# Shaping a nanobody against an LSM domain-containing protein

A site built mostly from loops poses an awkward chemical problem. Greasy side chains lie among exposed backbone groups and polar residues, and a binder has to cover the former without leaving the latter short of hydrogen-bond partners. Our target, an LSM domain-containing protein from Bacillota, presents such a surface, and the binder is a nanobody (VHH).

Target sequence: MRREQLEQMLGKKVTVTLFNNAVYTGTLRKTRDEAFKDNPNLFIPWKYYFLTNETNQCVSCLFRTSHVRSCKVIE

Starting nanobody: QLQLVESGGGLVQAGGSLRLSCTASGSSIGMGWFRQGPGKEREFVAFIIDYDGGTYYADSVKGRFTISRDNAKNTLYLQMNSLKSEDTAVYYCAALYVRGGRFENVWGKGTRVTVSS

The predicted pose of the binder on its target:
Amino acid sequence: MRREQLEQMLGKKVTVTLFNNAVYTGTLRKTRDEAFKDNPNLFIPWKYYFLTNETNQCVSCLFRTSHVRSCKVIE
Amino acid sequence: QLQLVESGGGLVQAGGSLRLSCTASGSSIGMGWFRQGPGKEREFVAFIIDYDGGTYYADSVKGRFTISRDNAKNTLYLQMNSLKSEDTAVYYCAALYVRGGRFENVWGKGTRVTVSS
């Protein structure tokens, strides 16, 4: 999937199917290196995505755009 | 509750090698190693992504340290080669997760590594 297409879905509720056939549903988030570059007690990898549920808990793995077979916005 | 148990620390001569292990009792989105030397702040050492096995290293350890994970044993490893006196520190295993919309680490108790000249 192209990065530009996936990036347009950030903050929206989506269903993601990965190439390993895993399927996740949740709000699309991106890891942000700026938020953690000055925190010696955290390391957050750059250029990954993940999904969160209604209570903002992660419900997916960290994945890259190259791992995504499909991503569809849902209500 | 996620729990982390480190092992493998000890005393080693400069130029030597040591392998640290960390066994996790639950799952996380990624795991890594941090260290705290005498009189210093804790610093990042290495991190591995569970999904793609992507690895990240602090510049000070690149080429000498290798992070790896055995998913079947839920165990994280840090192979430390060509050890230097400045590698002397307490090494902490860390597991990354998201709670309340924030990234957080769960920490092990640490394992001591002393490198003698």

Every structure and binding verdict here comes from prediction, and none has been measured. Residues are numbered sequentially along each chain, without an antibody numbering scheme. Each mutant is built on the best design so far, the incumbent, and ranked against it.

## Mutant 1: Gly54Trp and Gly100Arg

The pair under evaluation is Gly54Trp with Gly100Arg, and the result is a tighter predicted binder than the starting design. In CDR2, Gly54 has no steady partner, whereas tryptophan just reaches the target's Tyr48 and Arg64. In CDR3, Gly100 only grazes target Thr55 and Asn56, but Arg100 forms a main-chain hydrogen bond with the Asn56 backbone. Elsewhere, binder Leu96 loses contact with target Ile44.

The new bond does not use the arginine side chain, so replacing a flexible glycine may simply steady the loop, although either swap could be responsible for the gain. Both are carried forward.

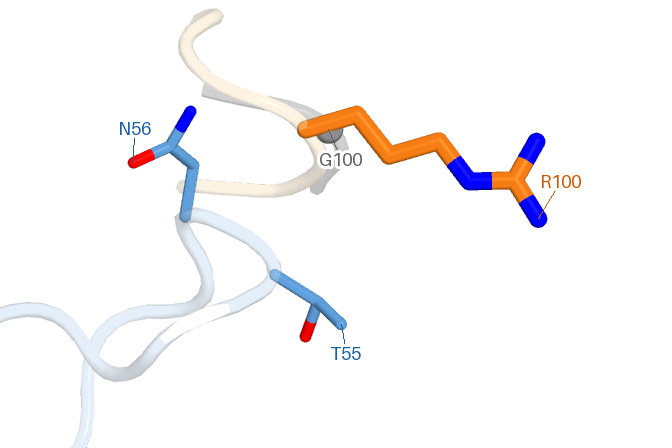
Gly100Arg is shown beside target Thr55 and Asn56, with the old residue in gray, the new one in orange and the target's residues in blue. Only one of the repeated predictions is pictured each time, with dashes for its possible hydrogen bonds; the discussion ignores those that don't recur across predictions.

## Mutant 2: Ile29Met and Phe47Tyr

The Ile29Met, Phe47Tyr mutant looks like a step backward in predicted binding. Ile29, in CDR1, rests against target Leu62, and the longer methionine reaches Phe50 and Cys58 as well. Phe47, at the base of CDR2, covers target Phe43 and Pro45, but tyrosine keeps only Phe43.

The added hydroxyl may sit poorly on this nonpolar patch, or methionine's flexibility may cost more than its reach earns. The incumbent stays.

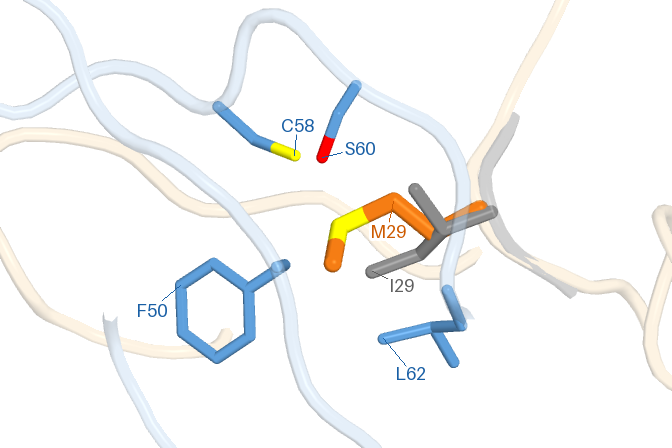
Ile29Met is shown with target Phe50, Cys58, Ser60 and Leu62.

## Mutant 3: Arg99Glu and Arg100His

Together, Arg99Glu and Arg100His seem to enhance predicted affinity. Binder residue 99 only brushes target Asn56 before and after, and His100 keeps the backbone bond to Asn56 that arginine makes. A main-chain bond between binder Val98 and target Cys58 actually disappears.

The contacts therefore do not explain the gain. Removing adjacent positive charges from CDR3 may improve the electrostatics, but that is conjecture. Both swaps join the incumbent.

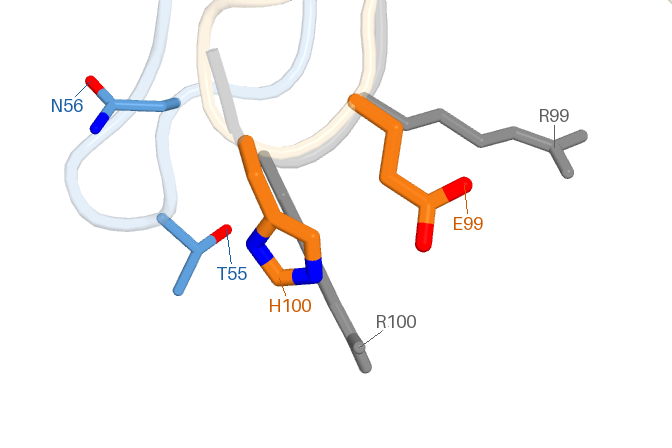
Arg99Glu and Arg100His are shown alongside target Thr55 and Asn56.

## Mutant 4: Ile49Val

Applied to the incumbent, Ile49Val favors binding in the model. This CDR2 isoleucine lies against target Pro45, Tyr48 and Leu62. Valine, one carbon smaller, holds on to Pro45 and Tyr48 and lets go of Leu62.

Valine preserves the branched, hydrophobic character, and I suspect its smaller volume lets the surrounding residues settle more comfortably. The swap is kept.

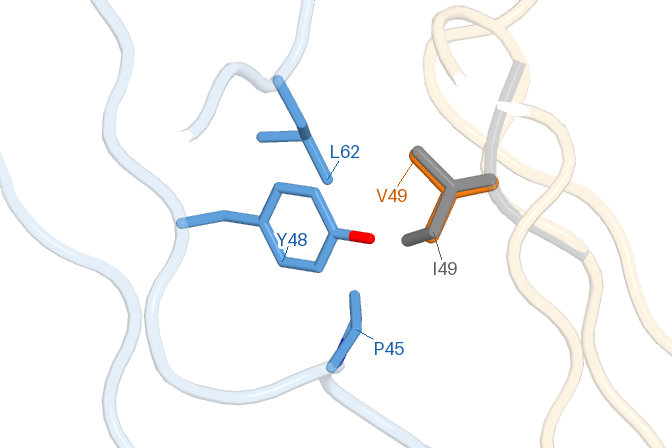
Ile49Val is shown among target Pro45, Tyr48 and Leu62.

## Mutant 5: Asp52Leu and Val98Pro

The binder with Asp52Leu and Val98Pro is expected to bind far less avidly than the incumbent. It cannot be placed reliably on the target, so we can only reason from the old contacts. Asp52, in CDR2, forms a salt bridge with target Arg64, hydrogen-bonds to Tyr48 and lies against His67. Val98, in CDR3, covers target Phe50 and Cys58.

Leucine cannot supply those polar interactions, and proline removes a backbone NH while constraining the loop. Either could be damaging, and neither is kept.

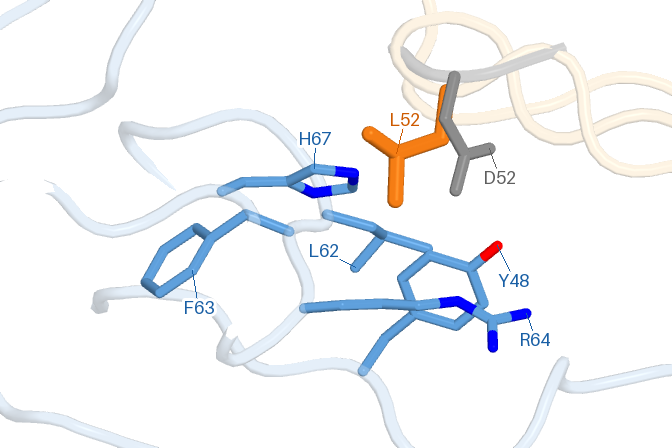
Asp52Leu is laid onto the earlier design's pose, with target Tyr48, Leu62, Phe63, Arg64 and His67.

## Mutant 6: Trp54Glu

For the Trp54Glu mutant, computed binding comes out roughly at parity with the incumbent. Both side chains merely skim target Tyr48 and Arg64, and the glutamate gains no salt bridge to that arginine.

When a large aromatic and an acid serve about equally well, the position probably lies at the rim, where ring packing matters little. The incumbent retains Trp54.

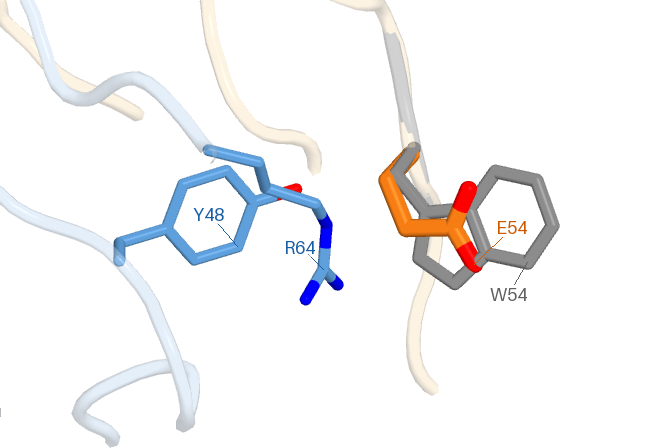
Trp54Glu is shown near target Tyr48 and Arg64.

## Mutant 7: Trp54Gly and Glu99Arg

Here Trp54Gly and Glu99Arg are evaluated, and the result is a looser predicted binder than the incumbent. Both restore starting residues. Gly54 stays faintly in touch with target Tyr48 but not Arg64, and Arg99 with target Asn56 but not Gln57. Binder Val49 now reaches target Leu62, and binder Val98 regains its backbone bond to target Cys58, while a hydrogen bond from binder Arg42 to target Asn41 is lost.

With such light direct contacts, flexibility at 54 or charge at 99 is a plausible cause, but we cannot separate them. Trp54 and Glu99 stay.

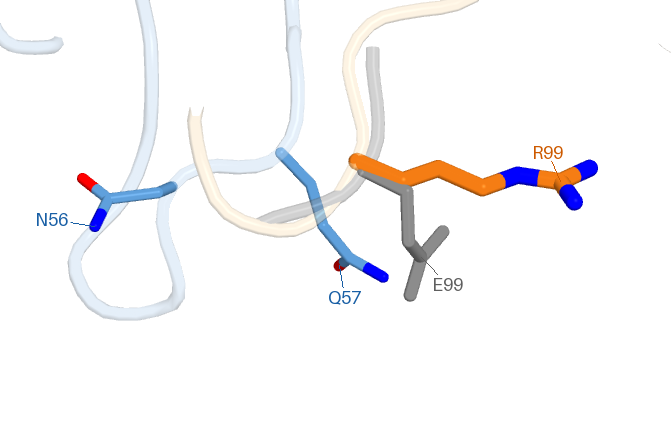
Glu99Arg is shown beside target Asn56 and Gln57.

## Mutant 8: Phe47Tyr and Glu104Val

The Phe47Tyr, Glu104Val mutant looks like a long step backward in the prediction, which yields no trustworthy complex. In the incumbent, Phe47 sits on target Phe43 and Pro45, while Glu104 in CDR3 hardly meets target Leu42.

Tyrosine at 47 also appears in mutant 2, which casts suspicion on the hydroxyl, but it has a companion swap each time. The incumbent is unchanged.

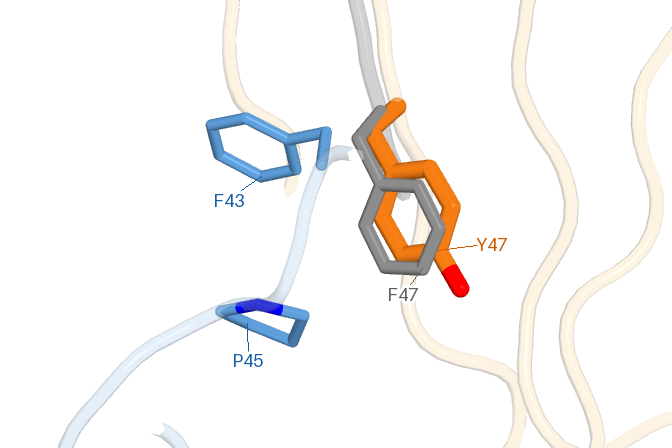
Phe47Tyr is shown with target Phe43 and Pro45.

## Mutant 9: Tyr51Phe and Tyr56Phe

Tyr51Phe and Tyr56Phe seem to leave modelled affinity essentially intact. Each removes a hydroxyl from a ring in the CDR2 region. Phe51 keeps the tyrosine's contacts with target Leu18, Asn20, Cys61 and His67. Phe56 gives up the hydrogen bond to target Arg64, but still lies against Phe43, Pro45 and Trp46 and adds Tyr48.

The rings appear to do most of the work, though the new packing could be offsetting the lost bond. The incumbent keeps both tyrosines.

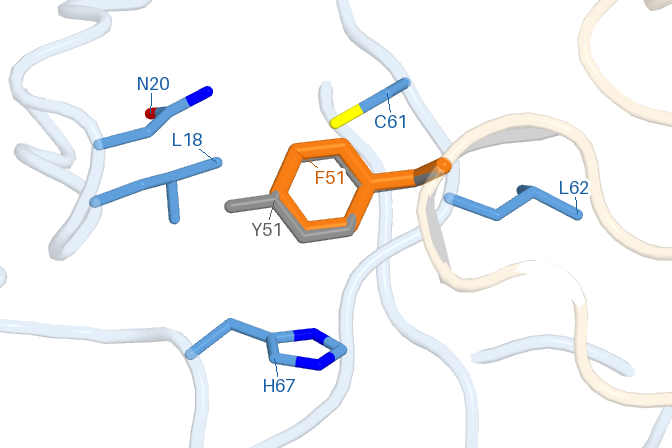
Tyr51Phe is shown among target Leu18, Asn20, Cys61, Leu62 and His67.

## Mutant 10: Tyr56Ser and Asn105Met

Applied to the incumbent, Tyr56Ser with Asn105Met strongly disfavors predicted binding, and no dependable binding mode emerges. Serine is too small to replace the ring that spans target Phe43, Pro45 and Trp46. Methionine cannot reproduce the hydrogen bond from Asn105, near the end of CDR3, to the backbone of target Asn41.

Either loss might be enough to explain the result, and both swaps are dropped.

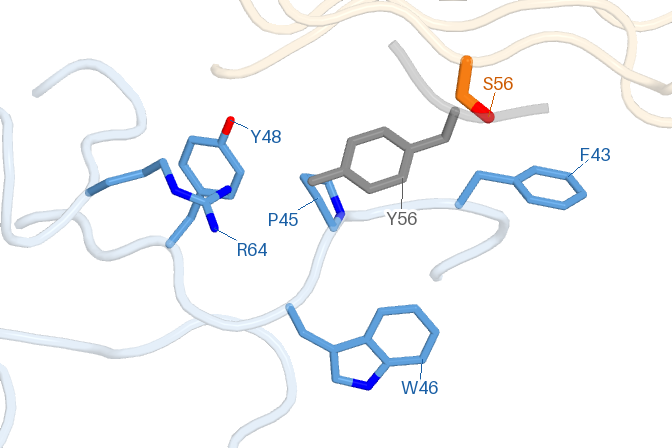
Tyr56Ser is shown with target Phe43, Pro45, Trp46, Tyr48 and Arg64.

## Mutant 11: Phe47Leu and His100Asn

The binder with Phe47Leu and His100Asn is predicted to bind far less avidly than the incumbent, and its position on the target is uncertain. His100 bonds to target Asn56 through its backbone, which asparagine could in principle do too. Leucine stays hydrophobic but lacks the flat face that Phe47 offers target Phe43 and Pro45.

That makes position 47 my likelier suspect, although this pair does not isolate it. Neither swap is retained.

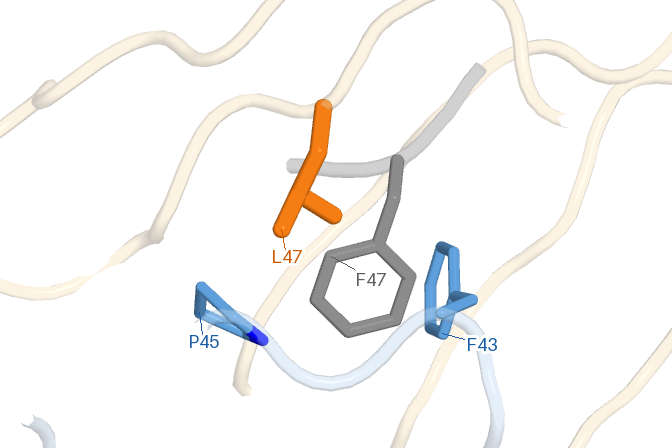
Phe47Leu is shown beside target Phe43 and Pro45.

## Mutant 12: Asn105Asp

For Asn105Asp, computed binding shows a large loss relative to the incumbent, with no credible docked arrangement. Asn105 hydrogen-bonds to the main chain of target Asn41. Aspartate has nearly the same shape, but replaces the amide NH2 with a negatively charged oxygen.

If asparagine donates to a backbone carbonyl, the swap turns an attraction into a repulsion. That mechanism is an inference, but this swap is made alone, so the sensitivity does belong to position 105. Asparagine stays.

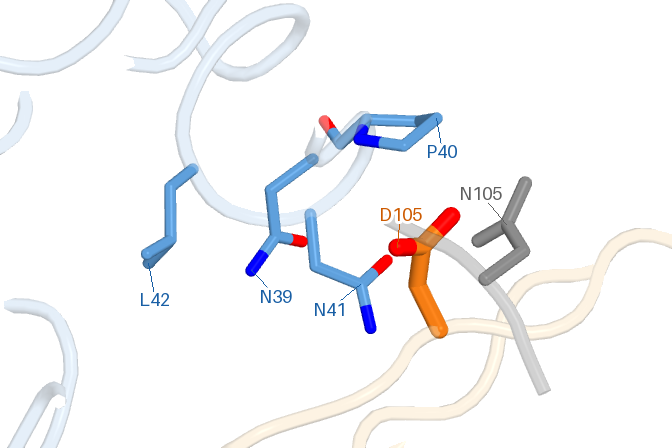
Asn105Asp is shown with target Asn39, Pro40, Asn41 and Leu42.

## Mutant 13: Glu99Trp and Glu104Ile

The swaps being evaluated are Glu99Trp and Glu104Ile, and they give a looser modelled binder than the incumbent. Glu99 only grazes target Asn56 and Gln57, whereas tryptophan settles against Gln57. Binder residue 104 remains in glancing contact with target Leu42.

Nothing in these contacts accounts for the decline. Trading two acids for greasy side chains at the rim may worsen solvation or charge balance. Both glutamates stay.

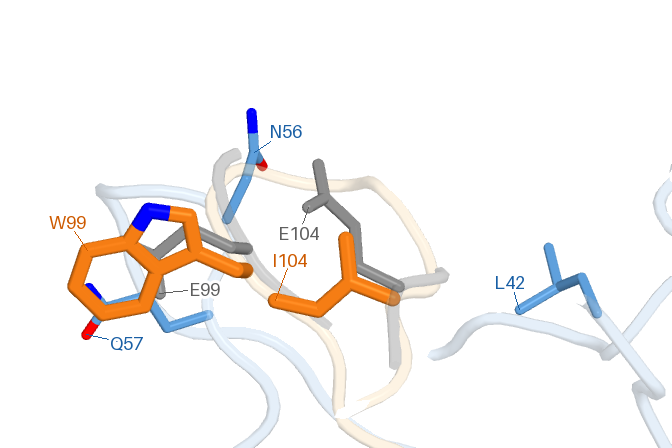
Glu99Trp and Glu104Ile are shown with target Leu42, Asn56 and Gln57.

## Mutant 14: Tyr56Asn and Phe103Tyr

The Tyr56Asn, Phe103Tyr mutant looks like a major step backward in predicted binding, and the nanobody shifts on the target. Binder residue 56 exchanges its ring packing and its bond to target Arg64 for a hydrogen bond to the target's Phe43 backbone. In CDR3, Phe103 lies on target Ile44 and Phe50. Tyrosine keeps Ile44, leaves Phe50 for Phe36 and Asn39, and makes hydrogen bonds with Asn39 and the Arg32 backbone.

Elsewhere, binder Phe34 moves from target Asn41 and Leu42 to Phe43, and binder Arg42 loses its bond to Asn41. Binder Ile29 and Val49 pick up target Cys58 and Leu62, respectively. The new interactions apparently cannot replace the original aromatic fit, whichever swap drives the shift. The incumbent stands.

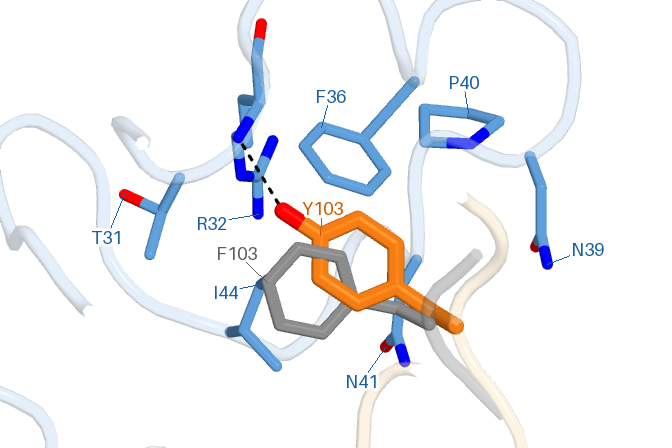
Phe103Tyr is shown among target Thr31, Arg32, Phe36, Asn39, Pro40, Asn41 and Ile44.

## Mutant 15: Ile29Ala

Ile29Ala seems to diminish predicted affinity sharply. Like isoleucine, alanine touches target Leu62, and binder Leu96 even regains contact with target Ile44.

The contact partners alone do not explain so large a drop. A methyl group buries much less surface than isoleucine, so it may leave a cavity or give CDR1 too little support. Ile29 is retained.

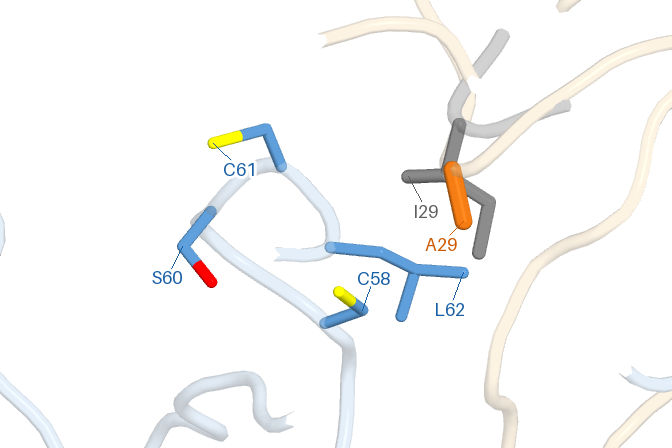
Ile29Ala is shown with target Cys58, Ser60, Cys61 and Leu62.

## Mutant 16: Phe47Leu and Phe103Leu

Applied to the incumbent, Phe47Leu with Phe103Leu heavily disfavors binding in the model, which settles on no convincing complex. The swaps remove the ring covering target Phe43 and Pro45 and the ring covering target Ile44 and Phe50.

Hydrophobicity alone appears insufficient for at least one of these positions. Since Phe47Leu also features in mutant 11, we learn little about Leu103 on its own. Neither swap is kept.

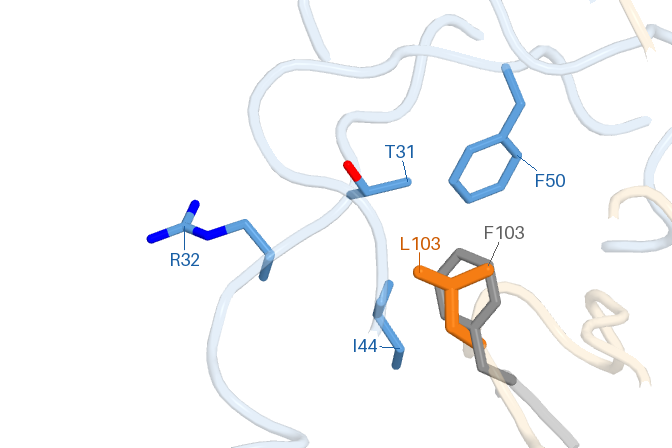
Phe103Leu is shown with target Thr31, Arg32, Ile44 and Phe50.

## The best-ranked design

Mutant 4 is the overall best, and its predicted binding ranks far above that of the start. It carries Ile49Val, Gly54Trp, Arg99Glu and Gly100His, and its interface is modelled with confidence.

Final nanobody: QLQLVESGGGLVQAGGSLRLSCTASGSSIGMGWFRQGPGKEREFVAFIVDYDGWTYYADSVKGRFTISRDNAKNTLYLQMNSLKSEDTAVYYCAALYVEHGRFENVWGKGTRVTVSS

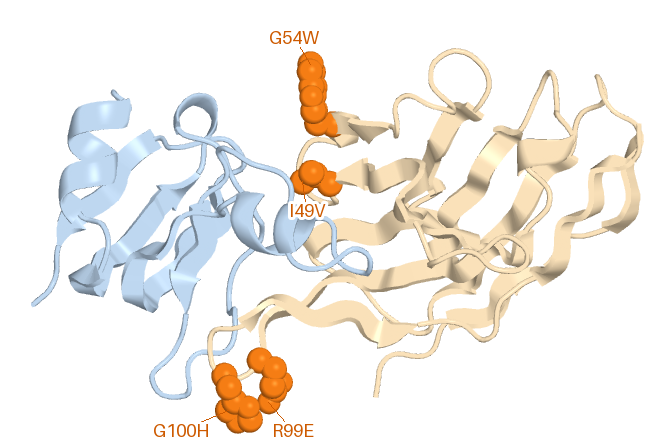
The whole final complex is shown with the target in pale blue, the binder in pale orange and the side chains that differ from the start as orange spheres.

## What this target wants from a binder

The predictions favor aromatic cover for the target's nonpolar patches. Binder Phe44, Phe47 and Tyr56 gather around target Phe43, Phe103 lies on target Ile44 and Phe50, and Tyr51 sits by target Leu18 and His67. Phenylalanine serves about as well at binder positions 51 and 56. Among the aliphatic contacts, size matters: isoleucine is much preferred to alanine at 29, while valine is preferred to isoleucine at 49.

The favored design also satisfies the target's polar groups. Binder Asp52 pairs with target Arg64 and Tyr48, the backbone of binder residues 100 and 101 bonds to target Asn56, and the neutral amide of binder Asn105 meets the target's Asn41 backbone. At the rim, the better-ranked combinations have something other than glycine at 54 and 100, and glutamate at 99 and 104.

The clearest things to avoid are aspartate at 105 and alanine at 29, each very costly on its own in the predictions. Replacing Phe47, Asp52, Val98 or Phe103, or removing the ring at 56, also looks risky, though that evidence comes only from paired swaps.